Student: The target is a DUF1844 domain-containing protein, with this sequence: MKPNDDAAMSGEPEQTPERPTPAFGTLLPMRDLAFSMLSLLIETAAGNLHSEAPPRDAAPDLREARCAIDAANALLASVKPILENEATLAIEGMLTQLQIEYVRSLSKTR

The starting minibinder is: GPRTPAQLARDDRKYDFYAPLPRLHLKHAAGSKSPEYFRGVVAHVRARLHQLRRRYSQSPRVQREARLFLRELRRIQRRAERRFARAAAA

Computed backbone of the complex, before any changes:
Amino acid sequence: MKPNDDAAMSGEPEQTPERPTPAFGTLLPMRDLAFSMLSLLIETAAGNLHSEAPPRDAAPDLREARCAIDAANALLASVKPILENEATLAIEGMLTQLQIEYVRSLSKTR
Amino acid sequence: GPRTPAQLARDDRKYDFYAPLPRLHLKHAAGSKSPEYFRGVVAHVRARLHQLRRRYSQSPRVQREARLFLRELRRIQRRAERRFARAAAA
């Protein structure tokens, strides 16, 4: 019998696992808030590019992915001074790869 | 049907692309002064890892790497919770 961390293989956790616990009404340091926003934008872009389901209509997924990538790049440019260099470089690399994947996906739908 | 070696290689590359972000977020959150924020990030990272394990369930490498990541997560969480407990007692 293999160990389970917190869920059975036949059942997925309820929807709570994909949401960070937001601290609405609580003043987060910008380092924490910016990191969470960047993380969510990157996850959104990736989810709209890398679906395991059969290919979806490209326009809704690719438009969402592009928007998320663009927003993440703009946010990163604004918050770089308050992030650690290692984190900035990792996020830049992820966004560059997402842009490459976006362009490749766009070419497949044409 | 069982995956071919080429399909397994693609699964491994996709995991290598996706796993670094939750790991980075967890390490960042471990330094937060907010236990509630950190615990929310832990829950999110656990959920993301479960999704990756299910999506790439046929890759032995992904299963091994995800187990190692979950062990790392537990160590990080335990260290952070001790720090929070010490701060609360002071």
């Amino acid at each position: 019998m293999k160990p389970n961390d917190d869920a059975a293989m036949s059942g997925e956790p309820e929807q709570t696992p994909e949401r960070p616990t937001p601290a609405f009404g609580t003043l987060l340091p910008m380092r924490d808030l910016a990191f969470s926003m960047l993380s969510l934008l990157i996850e959104t872009a990736a989810g709209n590019l890398h679906s395991e389901a059969p290919p979806r209509d490209a326009a809704p997924d690719l438009r969402e992915a592009r928007c998320a990538i663009d927003a993440a790049n703009a946010l990163l440019a604004s918050v770089k001074p308050i992030l650690e260099n290692e984190a900035t470089l990792a996020i830049e690399g992820m966004l560059t790869q997402l842009q490459i994947e976006y362009v490749r996906s766009l070419s497949k739908t044409r | 049907g069982p995956r071919t070696p080429a399909q397994l290689a693609r699964d491994d590359r996709k995991y290598d692309f996706y796993a670094p972000l939750p790991r980075l977020h967890l390490k960042h959150a471990a330094g937060s002064k907010s236990p509630e924020y950190f615990r929310g990030v832990v829950a999110h990272v656990r959920a993301r890892l479960h999704q990756l394990r299910r999506r790439y369930s046929q890759s032995p490498r992904v299963q091994r790497e995800a187990r190692l990541f979950l062990r790392e997560l537990r160590r990080i969480q335990r260290r952070a919770e001790r720090r929070f407990a010490r701060a609360a007692a002071a």

Tutor: The complex structures are all predicted, and the effects on binding are inferred from those models rather than measured.

Student: What does A9R/K14R/A80V do to the binder?

Tutor: Computed binding goes up, and this mutant becomes the parent sequence. In the first helix, K14 forms a salt bridge with target E52, whereas R14 lies against target H50, a contact suited to arginine's flat tip. Binder K27 also gains a salt bridge to target E86. Positions 9 and 80 make no lasting contact, so K14R is the likeliest contributor, though it isn't isolated.

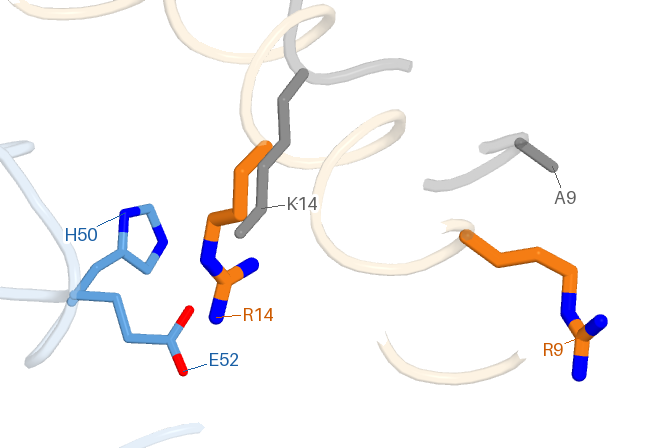
K14R and A9R are shown with target H50 and E52, with old side chains in gray, new ones in orange and target residues in blue. Only one of the repeated predictions is pictured each time, with dashes for its possible hydrogen bonds; the text follows the consensus of the predictions, so the two can differ.

Student: What about R48K/R61Y?

Tutor: Computed binding is essentially unchanged, so the parent sequence stays. Position 48, in the second helix, only grazes target E43 with either positive side chain. Position 61, in the third, has no steady partner.

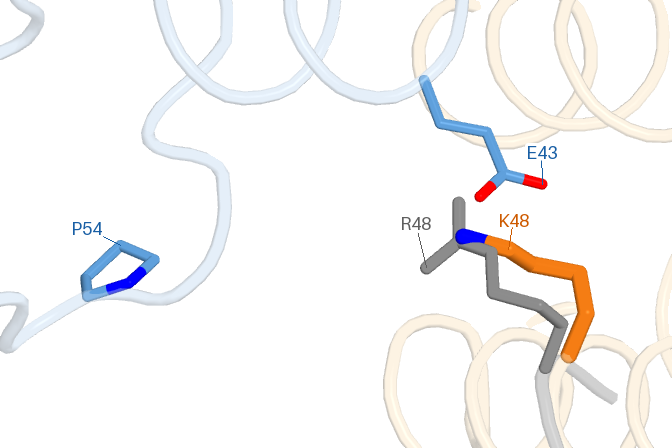
R48K is shown with target E43 and P54.

Student: And L21R/S32V/R55M?

Tutor: Computed binding goes down sharply. L21, in the first helix, nestles among target S39, I42 and M94, while R21 touches only target E43. A charge probably suits that largely nonpolar site poorly. V32 and M55 also lose the hydrogen bonds their predecessors make to target D32 and the E52 backbone. The binder repositions, and any of the changes could contribute.

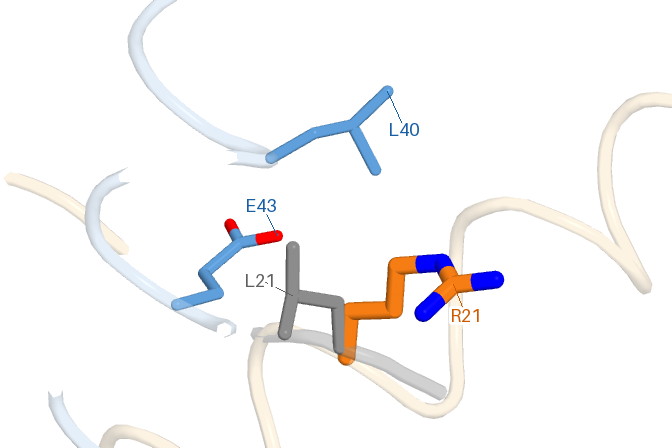
L21R is shown with target L40 and E43, the old binder overlaid on the new pose.

Student: How does S34V/R48K fare?

Tutor: It is predicted to destabilize the complex greatly, and no reliable binding arrangement emerges. In the parent sequence, loop residue S34 just brushes target L28, and R48 brushes target E43. Such faint contacts don't explain the result.

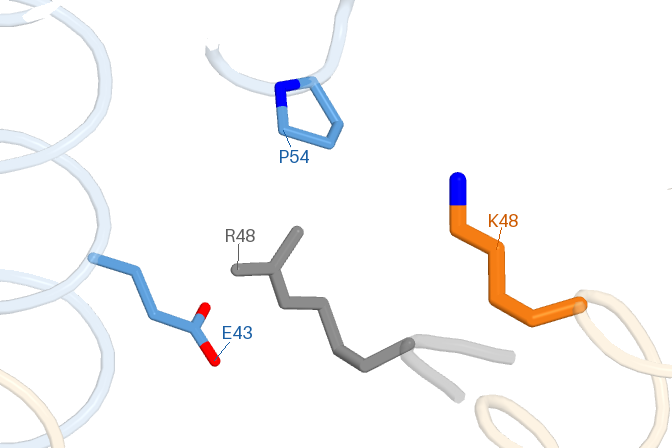
R48K is shown with target E43 and P54, the mutant overlaid on the earlier design's pose.

Student: What happens with S32H/Y56K?

Tutor: Computed binding drops steeply. The loop serine's hydroxyl bonds to target D32, but the larger histidine finds no stable partner. The binder shifts, and its F17 leaves target L98. Position 56 has no steady contact either way, so I suspect the lost hydrogen bond, without ruling out Y56K.

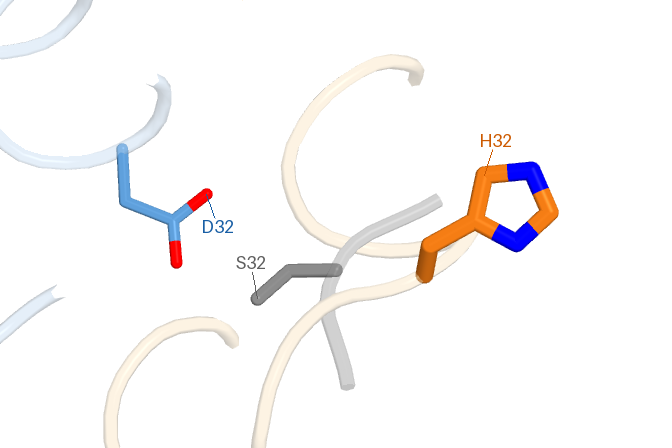
S32H is shown with target D32.

Student: What about P22Y/S34V/R48K?

Tutor: Computed binding goes up greatly, making this the parent sequence. P22 has no steady contact, but Y22 rests against target E43. V34 meets target P29, K48 forms a salt bridge with target E43, and binder F17 gains target I42 and A46. Since S34V/R48K alone fares so badly, P22Y makes the difference in this combination. Besides adding a contact, removing proline may let the first helix form more regularly.

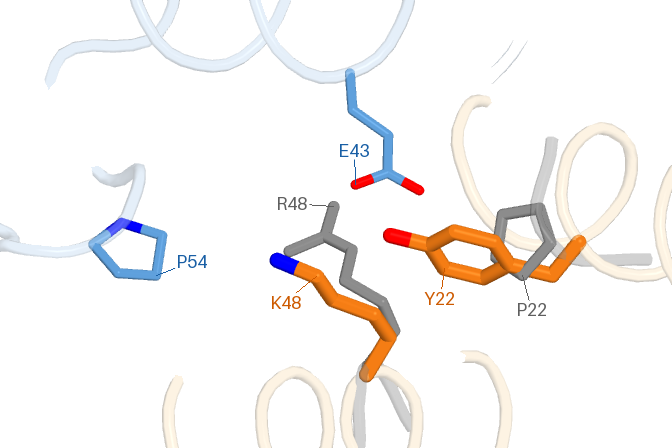
R48K and P22Y are shown with target E43 and P54.

Student: And F17M/L24M/Y37K?

Tutor: These changes are predicted to destabilize the complex severely. In the first helix, F17 spans target I42, A46, M94, Q97 and L98, while M17 keeps only Q97 and L98. L24 touches target F35, A87, A90 and I91, while M24 keeps only F35. In the second helix, K37 lacks Y37's hydrogen bonds to target S36 and the D32 backbone. Several anchors appear to loosen together as the binder moves.

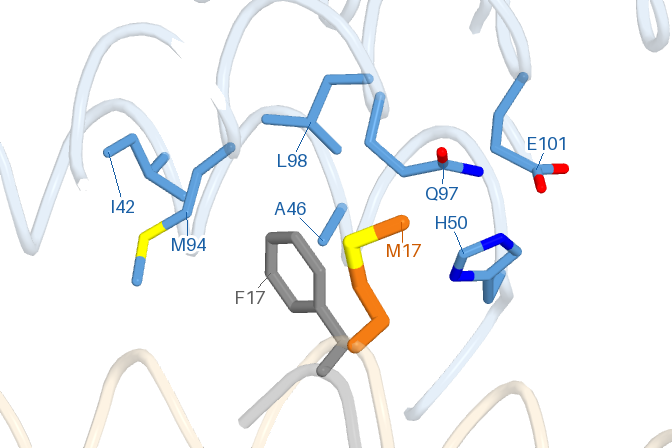
F17M is shown with target I42, A46, H50, M94, Q97, L98 and E101.

Student: What does R10I/F17L/L24M give?

Tutor: Computed binding goes down. L17 reaches only target H50 and L98, suggesting that leucine cannot cover the patch as the phenyl ring does. M24 keeps target F35 and I91 and trades A87 and A90 for M94. Position 10 has no steady contact, leaving F17L as the main suspect.

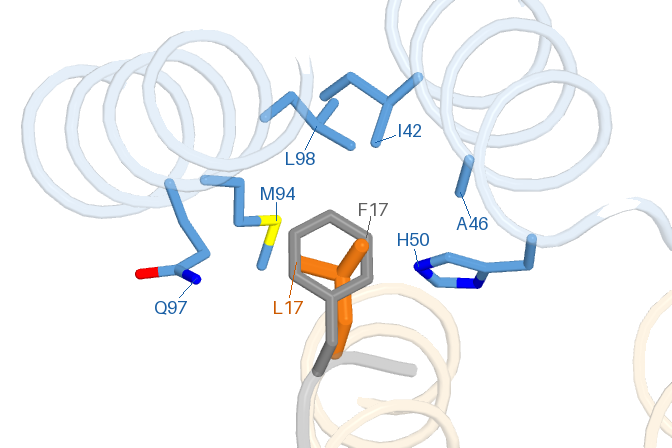
F17L is shown with target I42, A46, H50, M94, Q97 and L98.

Student: How about K33D/Q77E?

Tutor: Predicted stability is about the same, and the parent sequence stays. Neither loop position 33 nor third-helix position 77 engages the target, which may be why negative charges are tolerated.

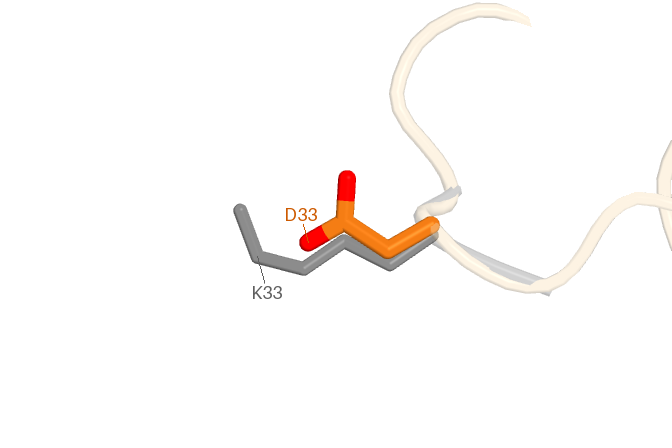
K33D is shown with the old binder overlaid on the new pose and no target residue near enough to draw.

Student: And R14K/F17Y/R55K?

Tutor: Computed binding falls. Y17 leaves the nonpolar patch and hydrogen bonds to target H50 and E101, while binder Y18 loses its hold on target H50. K14 gains a salt bridge to target E52, but K55 loses the bond to that residue's backbone. The new polar contacts apparently don't repay the losses.

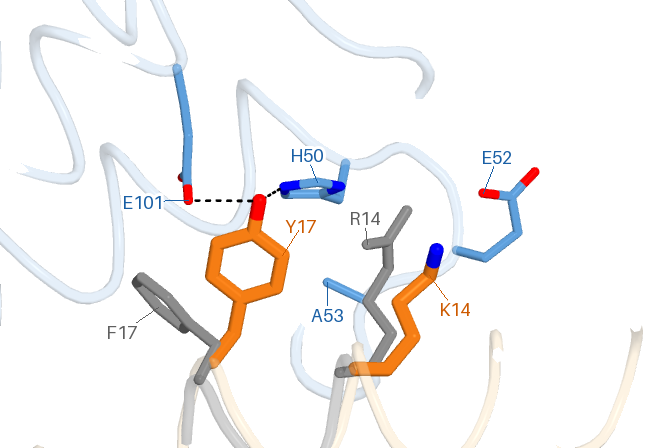
F17Y and R14K are shown with target H50, E52, A53 and E101, the old binder overlaid on the new pose.

Student: What happens with R10N/H25N?

Tutor: Computed binding holds level, so nothing is carried forward. H25, in the first helix, hydrogen bonds to target S36 and S39. The smaller asparagine keeps the S39 bond, which may suffice. N10 merely skims target E52.

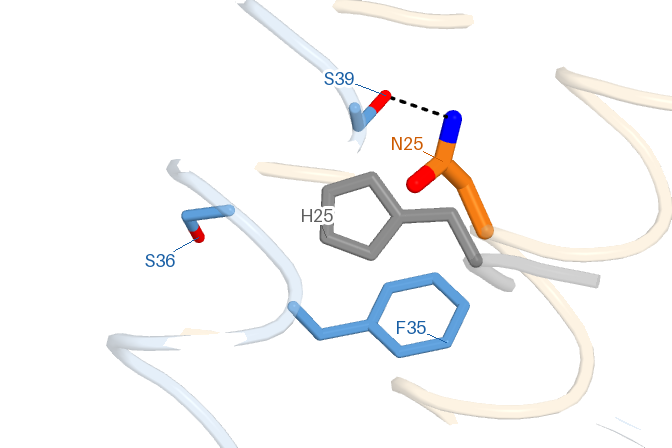
H25N is shown with target F35, S36 and S39.

Student: What about R14T/Y18M/L21S?

Tutor: It is predicted to destabilize the complex strongly. T14 still touches target H50, but M18 loses the tyrosine's hydrogen bond and close contact with it. S21 keeps target M94 while losing S39 and I42. The binder shifts, and its F17 loses target I42 and M94. Shrinking these neighbors probably leaves the central patch underfilled.

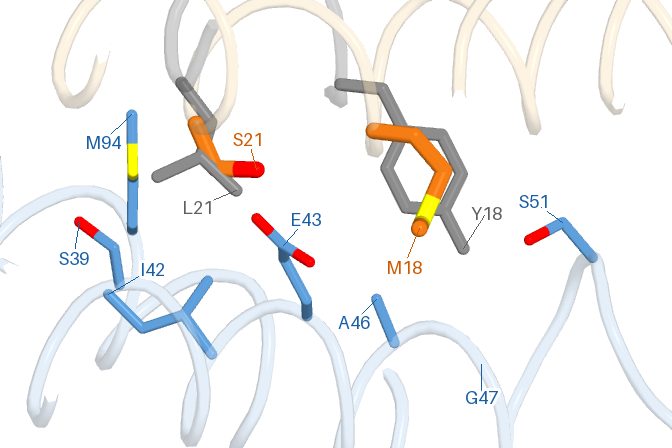
Y18M and L21S are shown with target S39, I42, E43, A46, G47, S51 and M94.

Student: And P20K/R61Y?

Tutor: Computed binding goes up, and this becomes the parent sequence. Binder P20 hardly reaches target M94, whereas K20 lies against it, presumably using its hydrocarbon stem. Another proline also leaves the first helix. Binder Y22 gains a hydrogen bond to target E43 and binder H44 one to the target E18 backbone, while K48 swaps its salt bridge from target E43 to E18. Y61 makes no steady contact, so P20K is the likelier cause.

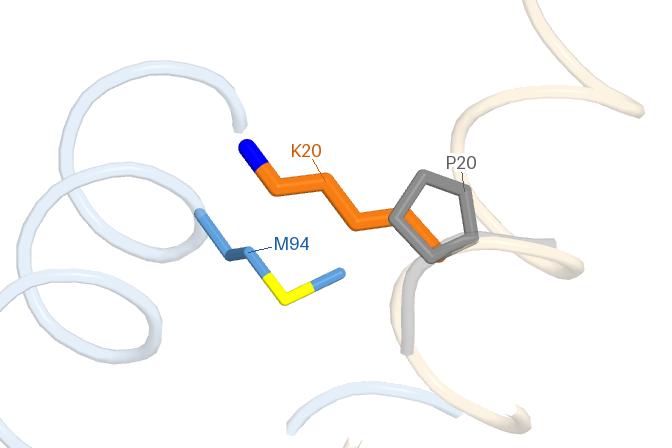
P20K is shown with target M94.

Student: What does K20S/E36K/H44Y do?

Tutor: Computed binding hardly moves, and the parent sequence stays. S20 scarcely touches target M94, and K36 loses target A23. In the second helix, Y44 gives up H44's bonds to the target E18 and R19 backbone, but meets target L40 and still bonds to E43. Lysine thus seems dispensable at 20, hinting that losing proline matters more.

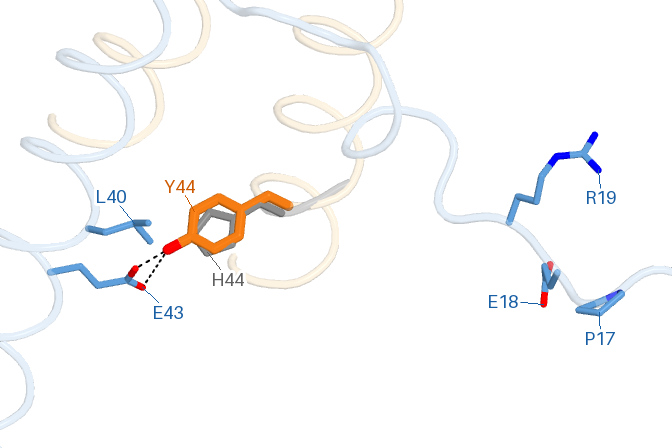
H44Y is shown with target P17, E18, R19, L40 and E43.

Student: How does L24M/E36D/K48R fare?

Tutor: It is predicted to be neutral and isn't kept, although the binder shifts. M24 exchanges target A87 and A90 for M94, D36 loses target A23, and R48 pairs with target E43 instead of E18. Methionine can evidently serve at 24, which strengthens the suspicion of position 17 in the earlier mutants containing L24M.

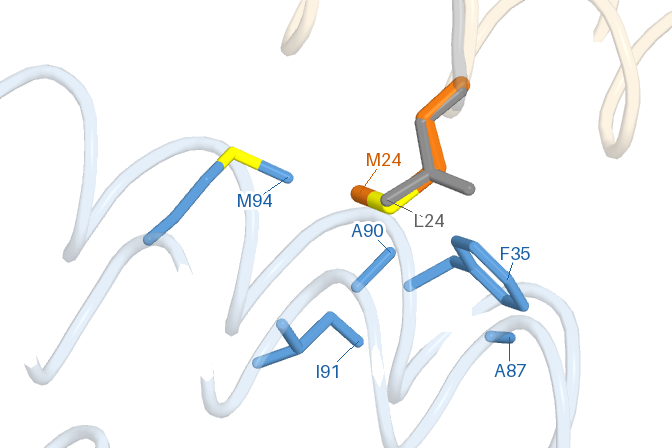
L24M is shown with target F35, A87, A90, I91 and M94.

Student: And L24F/S32T/H44Y?

Tutor: There is no real change in computed binding, so the parent sequence remains. F24 keeps the leucine's partners and adds target M94, suggesting room for a larger nonpolar group. T32 retains a hydroxyl and the bond to target D32, unlike valine or histidine. Y44 again trades the target's loop for its L40.

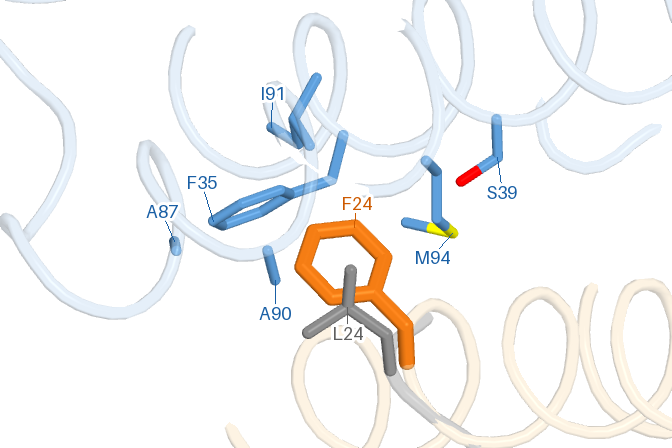
L24F is shown with target F35, S39, A87, A90, I91 and M94.

Student: What about H25W/G40A/V45I?

Tutor: Predicted stability stays level, and the changes aren't adopted. W25 loses the hydrogen bonds to target S36 and S39 but extends to target P20 and L40, so added surface may compensate. A40 also meets target P20, while position 45 stays off the interface.

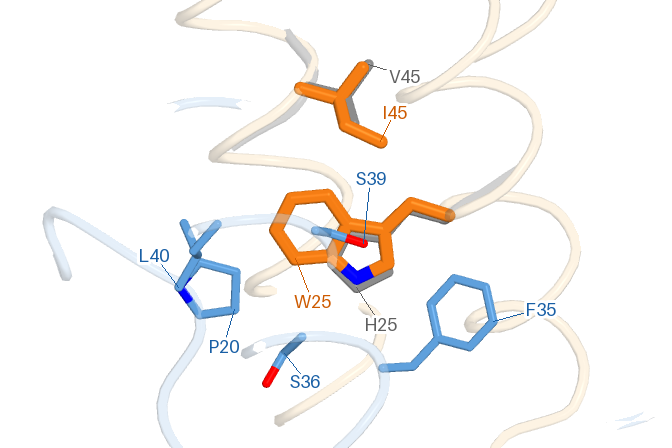
H25W and V45I are shown with target P20, F35, S36, S39 and L40.

Student: What happens with A43V/K48R?

Tutor: Computed binding is much the same, so the parent sequence stands. V43 loses alanine's faint contact with target T16 and P17. The binder shifts, and R48 bridges to target E43 and E52 instead of E18. These acidic partners seem largely interchangeable.

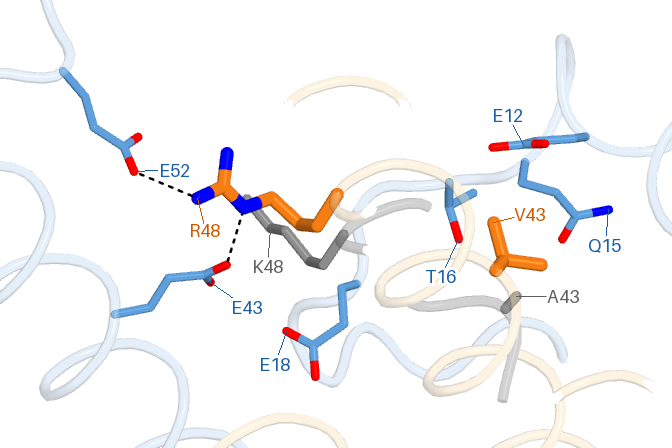
K48R and A43V are shown with target E12, Q15, T16, E18, E43 and E52.

Student: And R14H/K48R?

Tutor: Computed binding again holds steady, and the mutant isn't kept. H14 stays against target H50 without the salt bridge to E52 that R14 makes in the current parent sequence, so that bridge seems optional. R48 once more pairs with target E43.

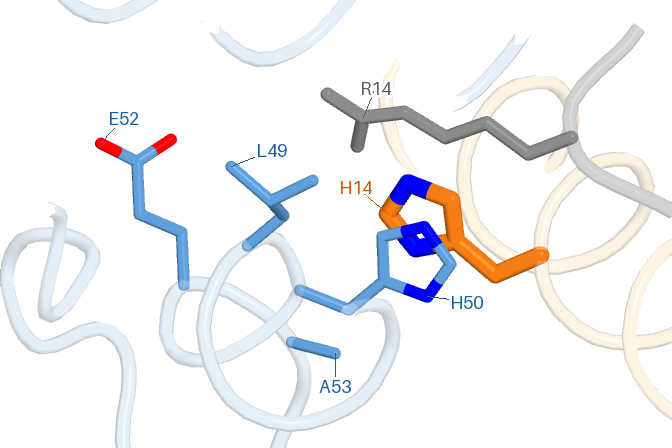
R14H is shown with target L49, H50, E52 and A53.

Student: Which design is best overall?

Tutor: The one carrying A9R/K14R/P20K/P22Y/S34V/R48K/R61Y/A80V. Its computed binding is far above the start's, and its interface is predicted confidently. Its sequence is: GPRTPAQLRRDDRRYDFYAKLYRLHLKHAAGSKVPEYFRGVVAHVRAKLHQLRRRYSQSPYVQREARLFLRELRRIQRRVERRFARAAAA

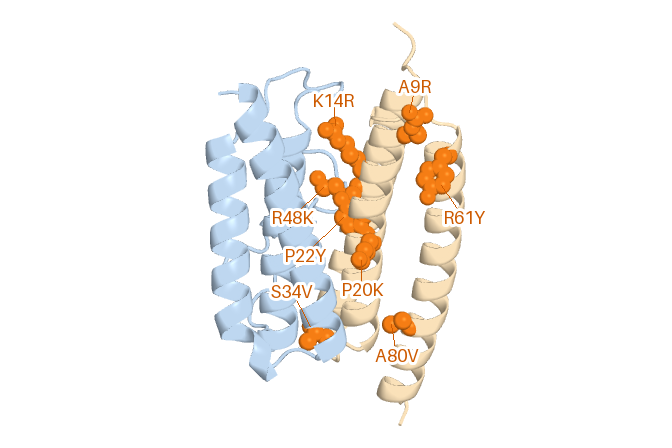
The whole final complex is shown with the target in pale blue, the binder in pale orange and side chains that differ from the start as orange spheres.

Student: What does this target want from a binder?

Tutor: The predictions favor a first helix that lays nonpolar side chains along the target's helices: phenylalanine at 17 over target I42, A46, M94 and L98, leucine at 21 by target I42 and M94, and leucine, methionine or phenylalanine at 24 by target F35.

Around that core, they favor Y18 and arginine or histidine at 14 against target H50, Y22 against target E43, a small hydroxyl side chain at 32 for target D32, and Y37 bonding to target D32 and S36. Positions 25 and 44 allow some variety, and either lysine or arginine at 48 finds an acidic partner.

They disfavor proline at 22 and probably 20, replacing F17, a charged or small polar residue at 21, and losing the hydroxyl at 32. Most of these preferences are inferred from changes made together, so they are firmest where several mutants agree.